# Side-chain variants of a nanobody against naphthalene 1,2-dioxygenase reductase

The target is the FAD-binding FR-type domain of the ferredoxin–NAD(P)+ reductase component of the naphthalene 1,2-dioxygenase system from Pseudomonas putida.

Target sequence: ARIIKGTVVAVESPTHDIRRLRVRLSKPFEFSPGQYATLQFSPEHARPYSMAGLPDDQEMEFHIRKVPGGRVTEYVFEHVREGTSIKLSGPLGTAYLR

Starting nanobody, numbered sequentially rather than by an antibody scheme: QVQLQESGGGLVQPGSSLRLSCAASGFIDDEDFFHWVRQAPGKGPEWVSIIQVSNGQINYATSVKGRFSISRDNPSKTLYLQMNSLRPEDSAVYYCARIAPDHPPGPHGLDMAYRGQGTQVTVSS

A model of the two together, with the target as the first chain:
């Protein structure tokens, strides 16, 4: 699987339980609609998330919903900010063709 | 190994400008990012700006956007941070850091494994 580095360059909260993260990638990341990437926010905090944005963009957008008691999403809401380094791996999942 | 050295800090009055320099020596990978991070006494580190080596693309933290400019002189391998309209809350030690793809995120999620010694900026009347 491809592993690339990203830096969070913007953090927005469209609602109290959603973070919208924009991540600048070290290189373009090709994907198909319906695919996921695993975002690793720390050695112990990683989850797959759907990718938003255009192919060939060097900035990718992720929407992360807080899950009460969810270890990773609580970490994101408490610790992820502008400048946070993450690792991104994938793409994962089957592109929906039907 | 990349060695980084920050310079250009000092004591200035509010509204002043300063230009920080970061001299890089050693090998620089085209896929590297460099960023400026600052740390005020008693506070955690705060990301300021990032530049991607390969394409020169730049992002700024919300707190400095419109006032600070990052740039790089490719021949000299020197990174700059032009700081305009300085405020007391900009007082901090400023670090230039290389973002290393193999290292886990550091404290507060910032990648500071490859940084210089820092340069002090103090904005006070």
């Amino acid at each position: 699987a491809r592993i690339i580095k990203g830096t969070v360059v913007a953090v927005e909260s469209p609602t109290h339980d959603i973070r919208r993260l924009r991540v600048r990638l070290s290189k373009p990341f090709e994907f198909s609609p319906g695919q996921y990437a695993t975002l690793q926010f720390s050695p112990e905090h990683a989850r797959p998330y759907s990718m938003a944005g255009l192919p060939d963009d060097q900035e990718m957008e992720f929407h992360i919903r807080k899950v009460p008691g969810g270890r990773v999403t609580e970490y994101v809401f408490e610790h992820v900010r502008e400048g946070t380094s993450i690792k991104l791996s994938g793409p994962l999942g089957t592109a929906y063709l039907r | 190994q990349v060695q980084l050295q920050e310079s250009g800090g000092g004591l200035v009055q509010p509204g002043s400008s300063l230009r920080l320099s970061c001299a890089a020596s050693g090998f620089i990978d085209d896929e590297d990012f460099f960023h400026w991070v600052r740390q005020a006494p008693g506070k955690g580190p705060e990301w300021v700006s990032i530049i991607q080596v390969s394409n020169g693309q730049i992002n700024y933290a919300t707190s400095v956007k419109g006032r600070f400019s990052i740039s790089r002189d490719n021949p000299s391998k020197t990174l700059y941070l032009q700081m305009n309209s300085l405020r007391p809350e900009d007082s901090a030690v400023y670090y230039c850091a290389r973002i290393a793809p193999d290292h886990p995120p550091g404290p507060h999620g910032l990648d500071m494994a490859y940084r210089g010694q820092g340069t002090q900026v103090t904005v006070s009347s």

Every structure and binding outcome described here is a computational prediction, not a measurement.

Round 1. The swap p.Phe33Tyr alters a binder CDR1 ring that rests against target Arg24, Leu25 and Ser26. If it goes ahead, the parent (the best design so far, replaced only when outranked) is predicted to be much the better binder. The variant cannot be placed reliably on the target. Tyrosine adds only a hydroxyl, so there may be no room or hydrogen-bond partner at the ring's tip.

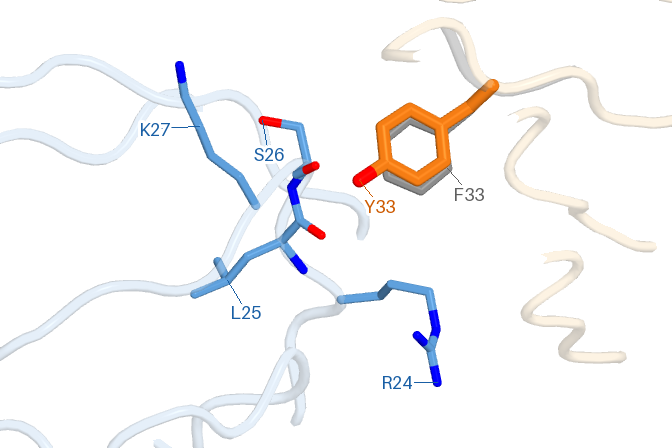
The swap p.Phe33Tyr is overlaid on the parent's pose, with the old side chain gray, the new one orange and target Arg24, Leu25, Ser26 and Lys27 blue. These views use one predicted model apiece and draw its polar contacts as dashes; some don't hold up in repeat predictions, and the text doesn't count them.

Round 2. In binder CDR2, p.Asn55Gln lengthens an amide side chain that hydrogen-bonds to target Gln58. Introducing it is expected to lower binding sharply. No dependable complex emerges. The extra methylene may carry the amide past its partner, a cost that could depend on the surrounding residues of this parent.

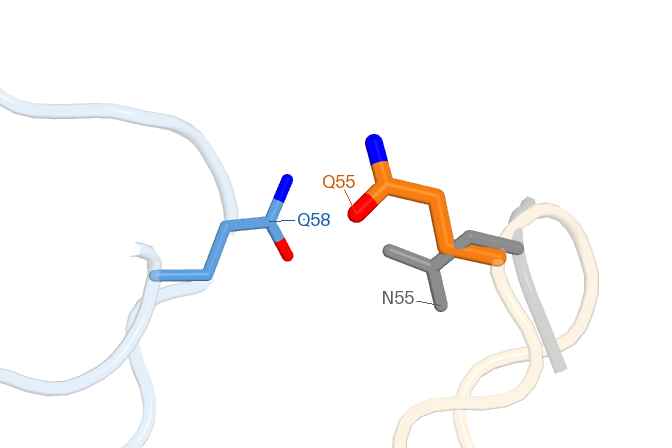
The swap p.Asn55Gln is overlaid on the parent's pose beside target Gln58.

Round 3. This round combines p.Phe33Gln, p.Asn59Glu and p.Gly109Tyr. Binder Phe33 covers target Arg24 to Ser26, CDR2 Asn59 meets target Val9 and hydrogen-bonds to target Arg24 and Glu59, and CDR3 Gly109 pairs backbones with target Ser85. With these swaps, the binder likely ranks below the parent. Its placement is uncertain. A new carboxylate could repel the target's Glu59, but no swap can be singled out.

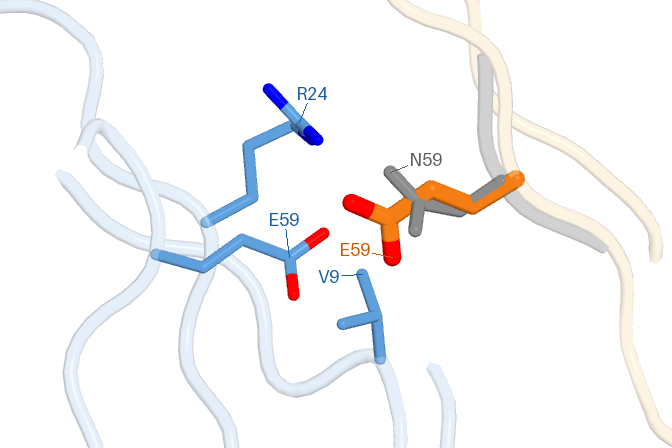
The swap p.Asn59Glu is overlaid on the parent's pose near target Val9, Arg24 and Glu59.

Round 4. Binder CDR3 receives p.Ala100Arg, p.Pro104Leu and p.His108Asp. The Ala100 backbone hydrogen-bonds to target Lys5, Pro104 has no lasting partner, and His108 grazes target Arg81 and Thr84. When these swaps enter the binder, predicted affinity falls. The new contacts are unresolved, though placing a positive arginine near target Lys5 is one plausible cost.

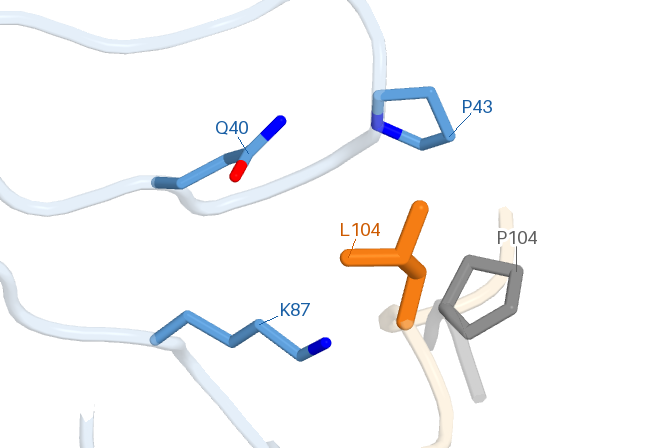
The swap p.Pro104Leu is shown with target Gln40, Pro43 and Lys87.

Round 5. Consider p.Asn59Asp, p.Ala100Glu and p.Leu110Arg. In the parent, Asn59 contacts target Val9, Arg24 and Glu59, the Ala100 backbone bonds to target Lys5, and CDR3 Leu110 lies against target Gly83. Together the swaps greatly worsen predicted binding, leaving no credible bound arrangement. Three neutral side chains become charged, and the cost of stripping water from them may go unrepaid.

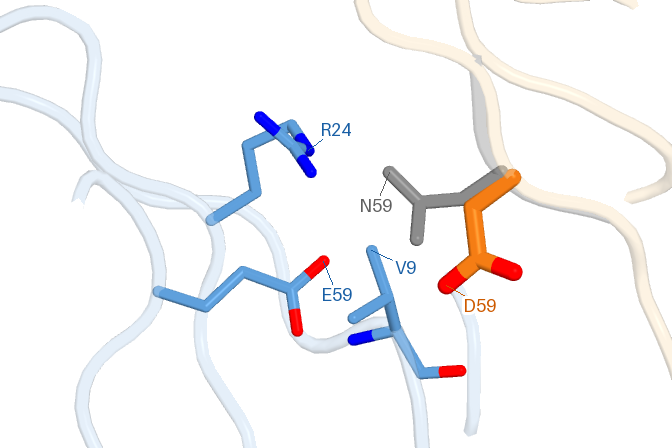
The swap p.Asn59Asp is overlaid on the parent's pose near target Val9, Arg24 and Glu59.

Round 6. The swap p.Asp111Gln neutralises a binder CDR3 residue that forms a salt bridge with target Lys5. If it goes ahead, the parent is expected to remain the better binder. The variant has no well-defined position on the target. Glutamine can hydrogen-bond but offers lysine no countercharge, which suggests that the acid matters here.

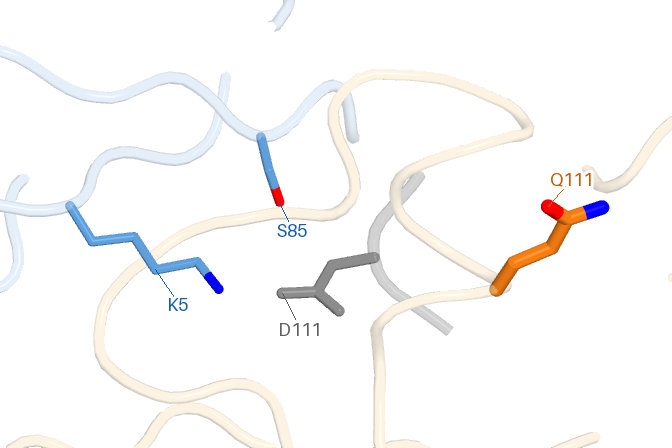
The swap p.Asp111Gln is overlaid on the parent's pose beside target Lys5 and Ser85.

Round 7. The swaps are p.Gln57Asp, p.Ala100Asp and p.Asp102Tyr. Binder Gln57, in CDR2, leans on and hydrogen-bonds to target Arg24, while in CDR3 the Ala100 backbone bonds to target Lys5 and Asp102 has no regular partner. Introducing all three leaves predicted binding about intact, and none is kept. Binder Asp57 forms a salt bridge with target Arg24, Asp100 retains the backbone bond, and Tyr102 brushes target Lys27. Trading one polar link to arginine for another may bring little net gain.

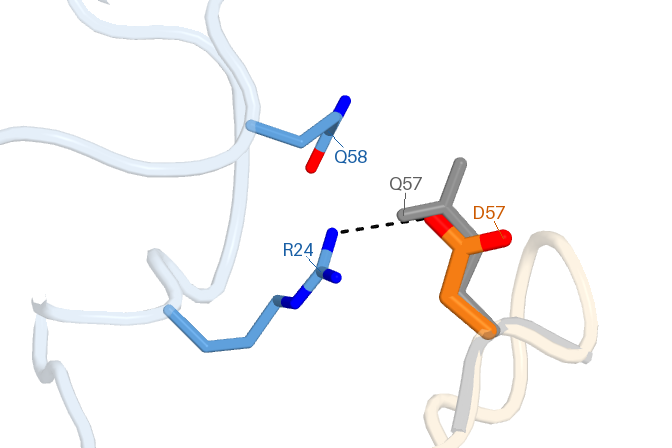
The swap p.Gln57Asp is shown with target Arg24 and Gln58.

Round 8. In binder CDR2, p.Gln52Ser shortens a residue that hydrogen-bonds to target Gln58. With this swap, the binder likely ranks below the parent. No trustworthy geometry is obtained, but serine is probably too short to span the gap that glutamine bridges.

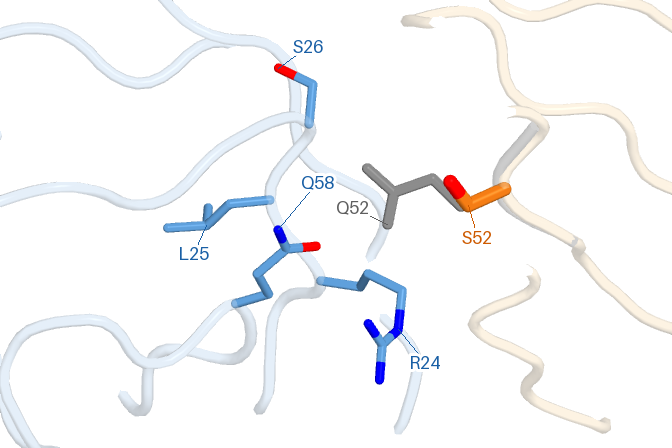
The swap p.Gln52Ser is overlaid on the parent's pose near target Arg24, Leu25, Ser26 and Gln58.

Round 9. The swap p.Pro101Trp replaces a binder CDR3 proline that only skims target Lys5. When it enters the binder, predicted affinity rises, and the variant becomes the parent. Trp101 lies against target Ile3, Lys5 and Lys87 and makes a backbone hydrogen bond to the last. Binder Asp32 gains a salt bridge with target Lys5, while binder Gln52 and Gly109 lose their bonds to target Gln58 and Ser85. The benefit may come from reaching surface that proline cannot, or from releasing proline's backbone constraint.

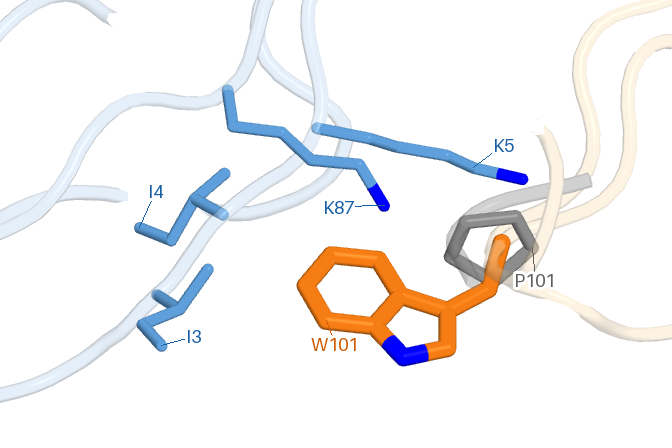
The swap p.Pro101Trp is shown with target Ile3, Ile4, Lys5 and Lys87.

Round 10. Consider p.Phe33Tyr, p.Trp101Pro and p.Pro104Leu. Binder Phe33 now touches target Lys5 as well as Arg24 to Ser26, Trp101 covers target Ile3, Lys5 and Lys87, and Pro104 lacks a steady contact. The combination worsens predicted binding severely and yields no reliable complex. This fits rounds 1 and 9, which separately disfavor tyrosine at 33 and proline at 101.

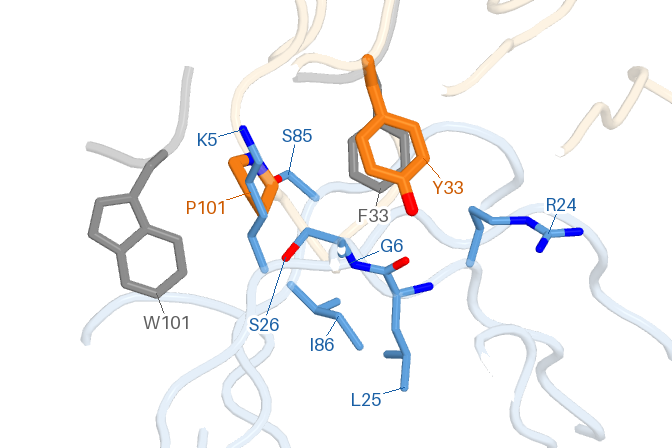
The swaps p.Trp101Pro and p.Phe33Tyr are overlaid on the parent's pose near target Lys5, Arg24, Ser26 and Ser85.

Round 11. Here p.Phe33Tyr and p.Trp101Pro accompany p.Pro107Gly. The two binder aromatics both contact target Lys5, and CDR3 Pro107 lightly touches target His79, Arg81 and Thr84. If these swaps go ahead, the parent is predicted to bind far better. The variant's placement is unresolved. Glycine may loosen the loop, but the other two swaps could account for the loss without it.

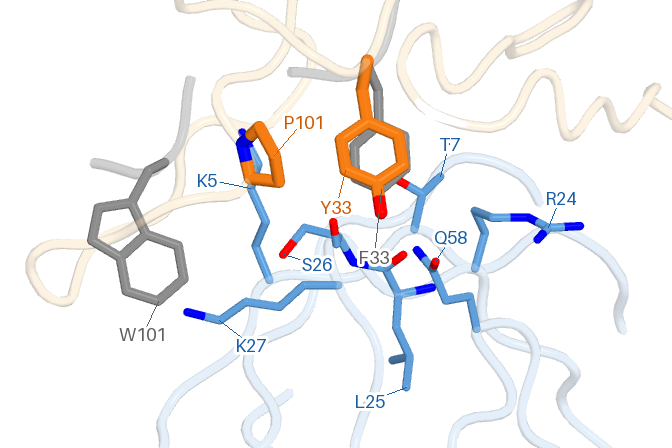
The swaps p.Phe33Tyr and p.Trp101Pro are overlaid on the parent's pose near target Lys5, Thr7 and Arg24 to Lys27.

Round 12. The swap p.Pro104Thr changes a binder CDR3 residue with no persistent target contact. Introducing it is expected to leave binding essentially intact, so the parent stays. Thr104 just reaches target Pro43. Binder Gln52 and Gly109 recover their bonds to target Gln58 and Ser85, while Trp101 loses its backbone bond to target Lys87. These shifts may roughly cancel.

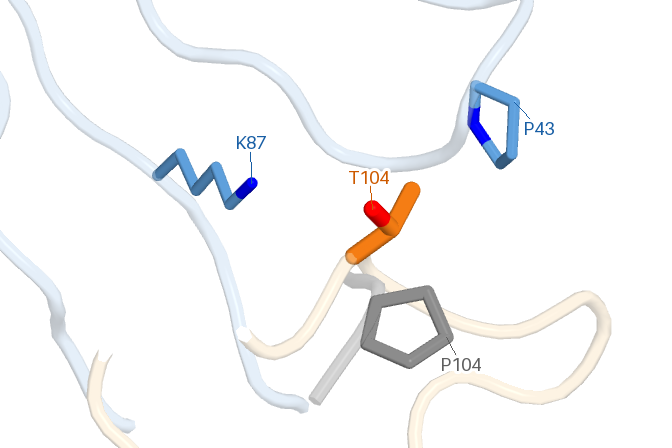
The swap p.Pro104Thr is shown with target Pro43 and Lys87.

Round 13. In binder CDR2, p.Ile50Met replaces a branched side chain that sits against target Thr7. With this swap, the binder likely ranks above the parent, and Met50 is carried forward. It contacts target Val9 and Arg24 as well as Thr7, although binder Asn59 loses its hydrogen bond to that arginine. The longer, flexible methionine probably fits more closely across these target strands.

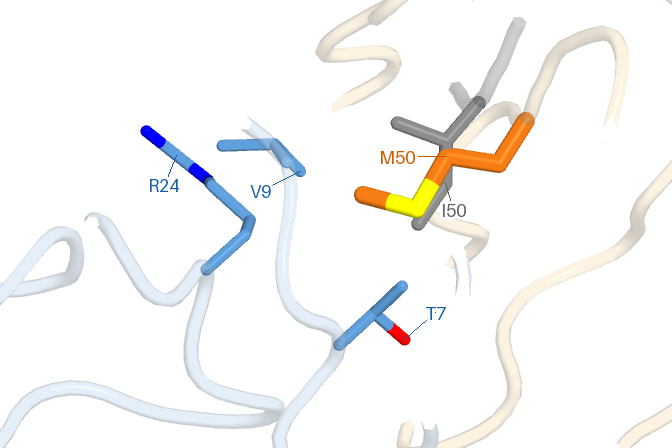
The swap p.Ile50Met is shown with target Thr7, Val9 and Arg24.

Round 14. The swap p.Pro104Trp enlarges a binder residue that now grazes target Pro43. When it enters the binder, predicted affinity holds, and the swap is not retained. Trp104 spreads over target Gln40, Phe41, Ser42, Pro43 and Lys87, and binder Gly109 regains its backbone bond with target Ser85. The contacts do not explain why this broader footprint brings no clear advantage.

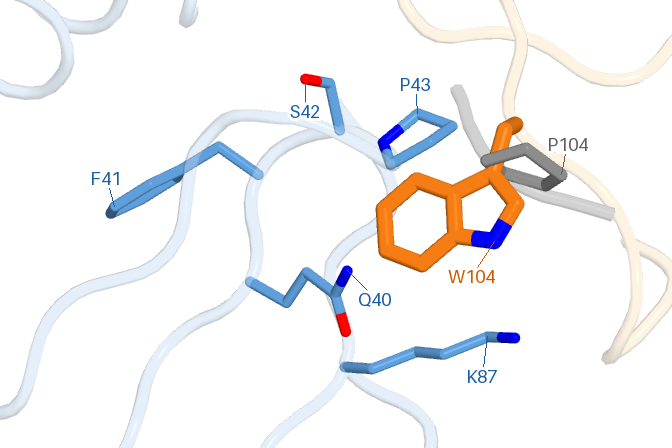
The swap p.Pro104Trp is shown with target Gln40 to Pro43 and Lys87.

Round 15. Consider p.Ile99Met, at a binder CDR3 position in marginal contact with target Lys5 and Ser85. It tends to leave predicted binding alone, and the parent stands. Met99 settles against target Ser85 and binder Asn59 again bonds to target Arg24, but binder Arg98 comes close to target Lys5. Repulsion between those positive charges may offset the gains.

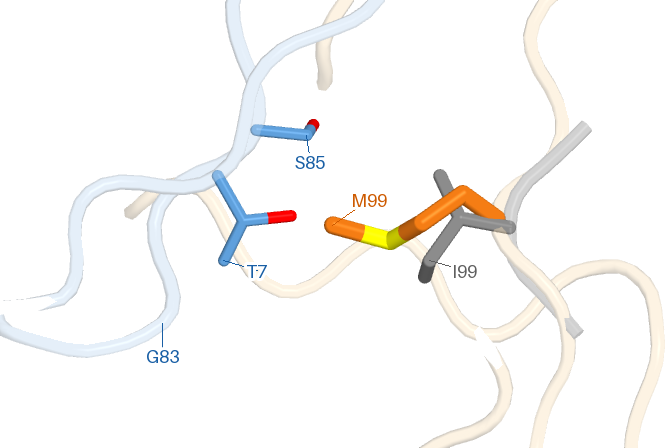
The swap p.Ile99Met is shown with target Thr7, Gly83 and Ser85.

Round 16. This round joins p.Phe33Tyr, p.Gln57Phe and p.Pro104Leu. Binder Phe33 rests on target Arg24 and Ser26, Gln57 meets the same arginine, and Pro104 brushes target Pro43. If the swaps go ahead, the parent is expected to be by far the better binder. No convincing complex is modelled. Tyr33 is the natural suspect after round 1, although losing a polar neighbour of target Arg24 may contribute.

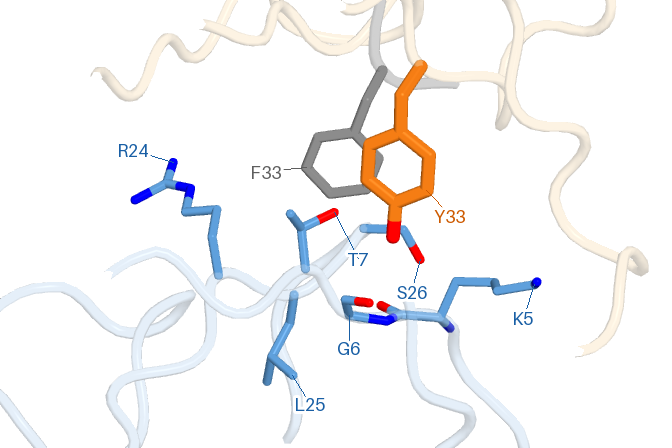
The swap p.Phe33Tyr is shown with target Lys5 to Thr7 and Arg24 to Ser26.

Round 17. The swap p.Asn59Asp, now alone, puts a charge on a binder residue lying against target Val9. Introducing it is predicted to lower binding. Asp59 keeps that contact and forms a salt bridge with target Arg24, while binder Gln52 loses a hydrogen bond to the backbone of target Leu25. The bridge may not repay placing an acid beside hydrophobic Val9 and near Glu59 of the target, a reading consistent with rounds 3 and 5.

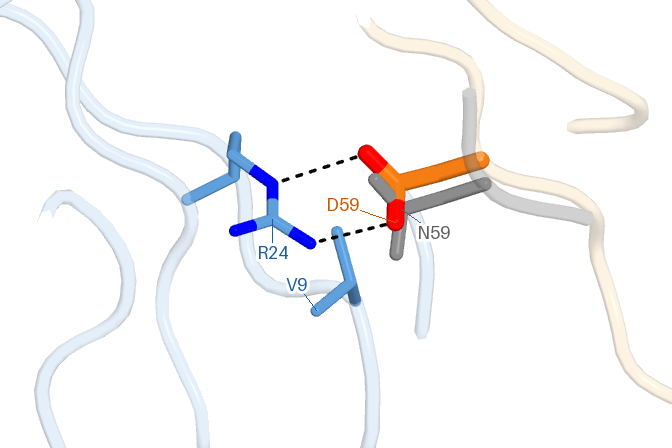
The swap p.Asn59Asp is shown with target Val9 and Arg24.

Round 18. The swaps are p.Glu31Phe, p.Met50Trp and p.Pro107Tyr. Binder Glu31, in CDR1, forms a salt bridge with target Lys27, Met50 spans target Thr7, Val9 and Arg24, and Pro107 skims target His79. With all three, the binder likely ranks far below the parent. It cannot be positioned with confidence. The lost charge pair and crowding by a rigid indole at 50 are both plausible causes.

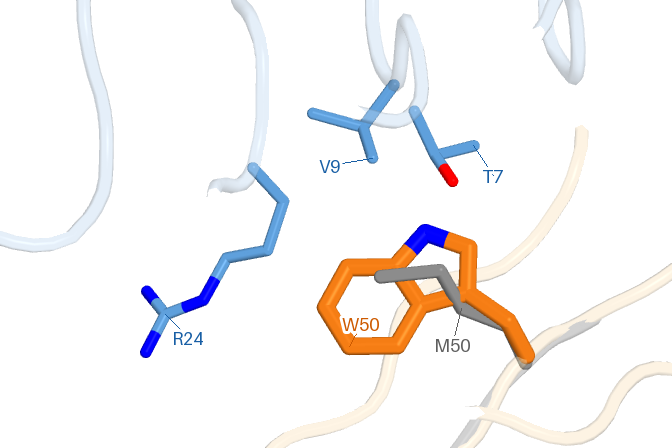
The swap p.Met50Trp is overlaid on the parent's pose near target Thr7, Val9 and Arg24.

Round 19. This round combines p.Phe33Glu, p.Asn55Gln and p.Trp101Gln. Binder Phe33 contacts target Arg24 and Ser26, Asn55 hydrogen-bonds to target Gln58, and Trp101 lies on target Ile3 and Lys5. When these swaps enter the binder, predicted affinity rises, and all are kept. Glu33 forms a salt bridge with target Lys5, while Gln55 only grazes target Gln58. Gln101 rests on target Lys5, hydrogen-bonds to target Ser26 and, like binder His103, makes a backbone bond to target Lys87. Binder Asn59 regains its bond to target Arg24, whereas Gln52 loses one to the target Ser26 backbone and Leu110 leaves target Gly83. A polar network around target Lys5 may explain the gain, but no swap is isolated, and Gln55, strongly disfavored alone in round 2, may merely be tolerated here.

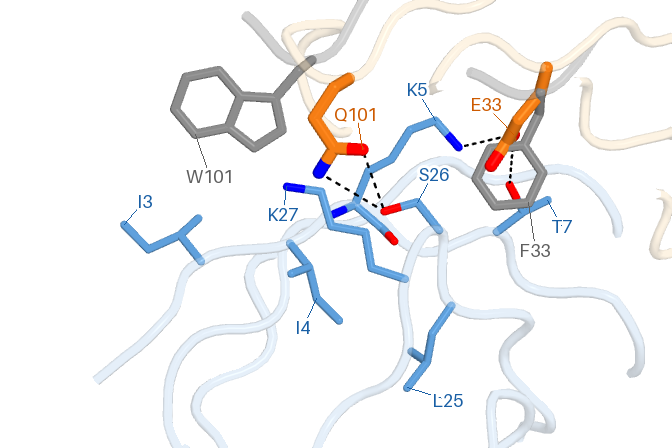
The swaps p.Trp101Gln and p.Phe33Glu are shown with target Ile3, Lys5, Thr7 and Ser26.

The best design overall is that of round 19, which differs from the start by p.Phe33Glu, p.Ile50Met, p.Asn55Gln and p.Pro101Gln. It is predicted to bind far better than the start, and its interface is modelled with moderate confidence.

Final sequence: QVQLQESGGGLVQPGSSLRLSCAASGFIDDEDEFHWVRQAPGKGPEWVSMIQVSQGQINYATSVKGRFSISRDNPSKTLYLQMNSLRPEDSAVYYCARIAQDHPPGPHGLDMAYRGQGTQVTVSS

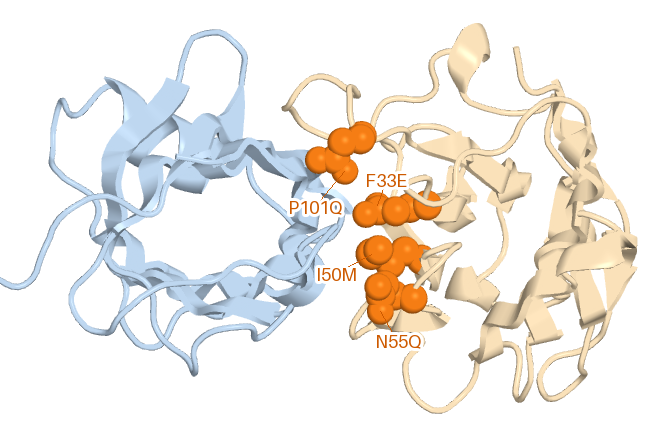
The whole final complex is shown with the target pale blue, the binder pale orange and the side chains that differ from the start as orange spheres.

The predictions favor a binder that meets the target's lysines with acids: Glu31 facing target Lys27, and Glu33 or, in the starting interface, Asp111 facing target Lys5. Binder position 101 favors a side chain with reach, either tryptophan or, alongside the other round 19 swaps, glutamine. Over target Thr7 and Arg24, flexible methionine at 50 is preferred to isoleucine, with a long amide at 52 and neutral asparagine at 59 supplying hydrogen bonds.

The final model also rests on binder positions that are never varied. Framework Trp47 covers target Val9, Glu82 and Gly83, and Thr62 hydrogen-bonds to target Glu82. In CDR3, Pro105 nestles among target Gln40, Ser42, Ile86 and Lys87, and Gly106 pairs backbones with target Phe41 and Ser85.

The predictions disfavor tyrosine at binder position 33, serine at 52, an acid at 59, proline at 101, glutamine at 111 and glutamine at 55 as a lone change to the start. They are largely indifferent to methionine at 99 and to threonine or tryptophan at 104, so added contact alone does not ensure better predicted binding.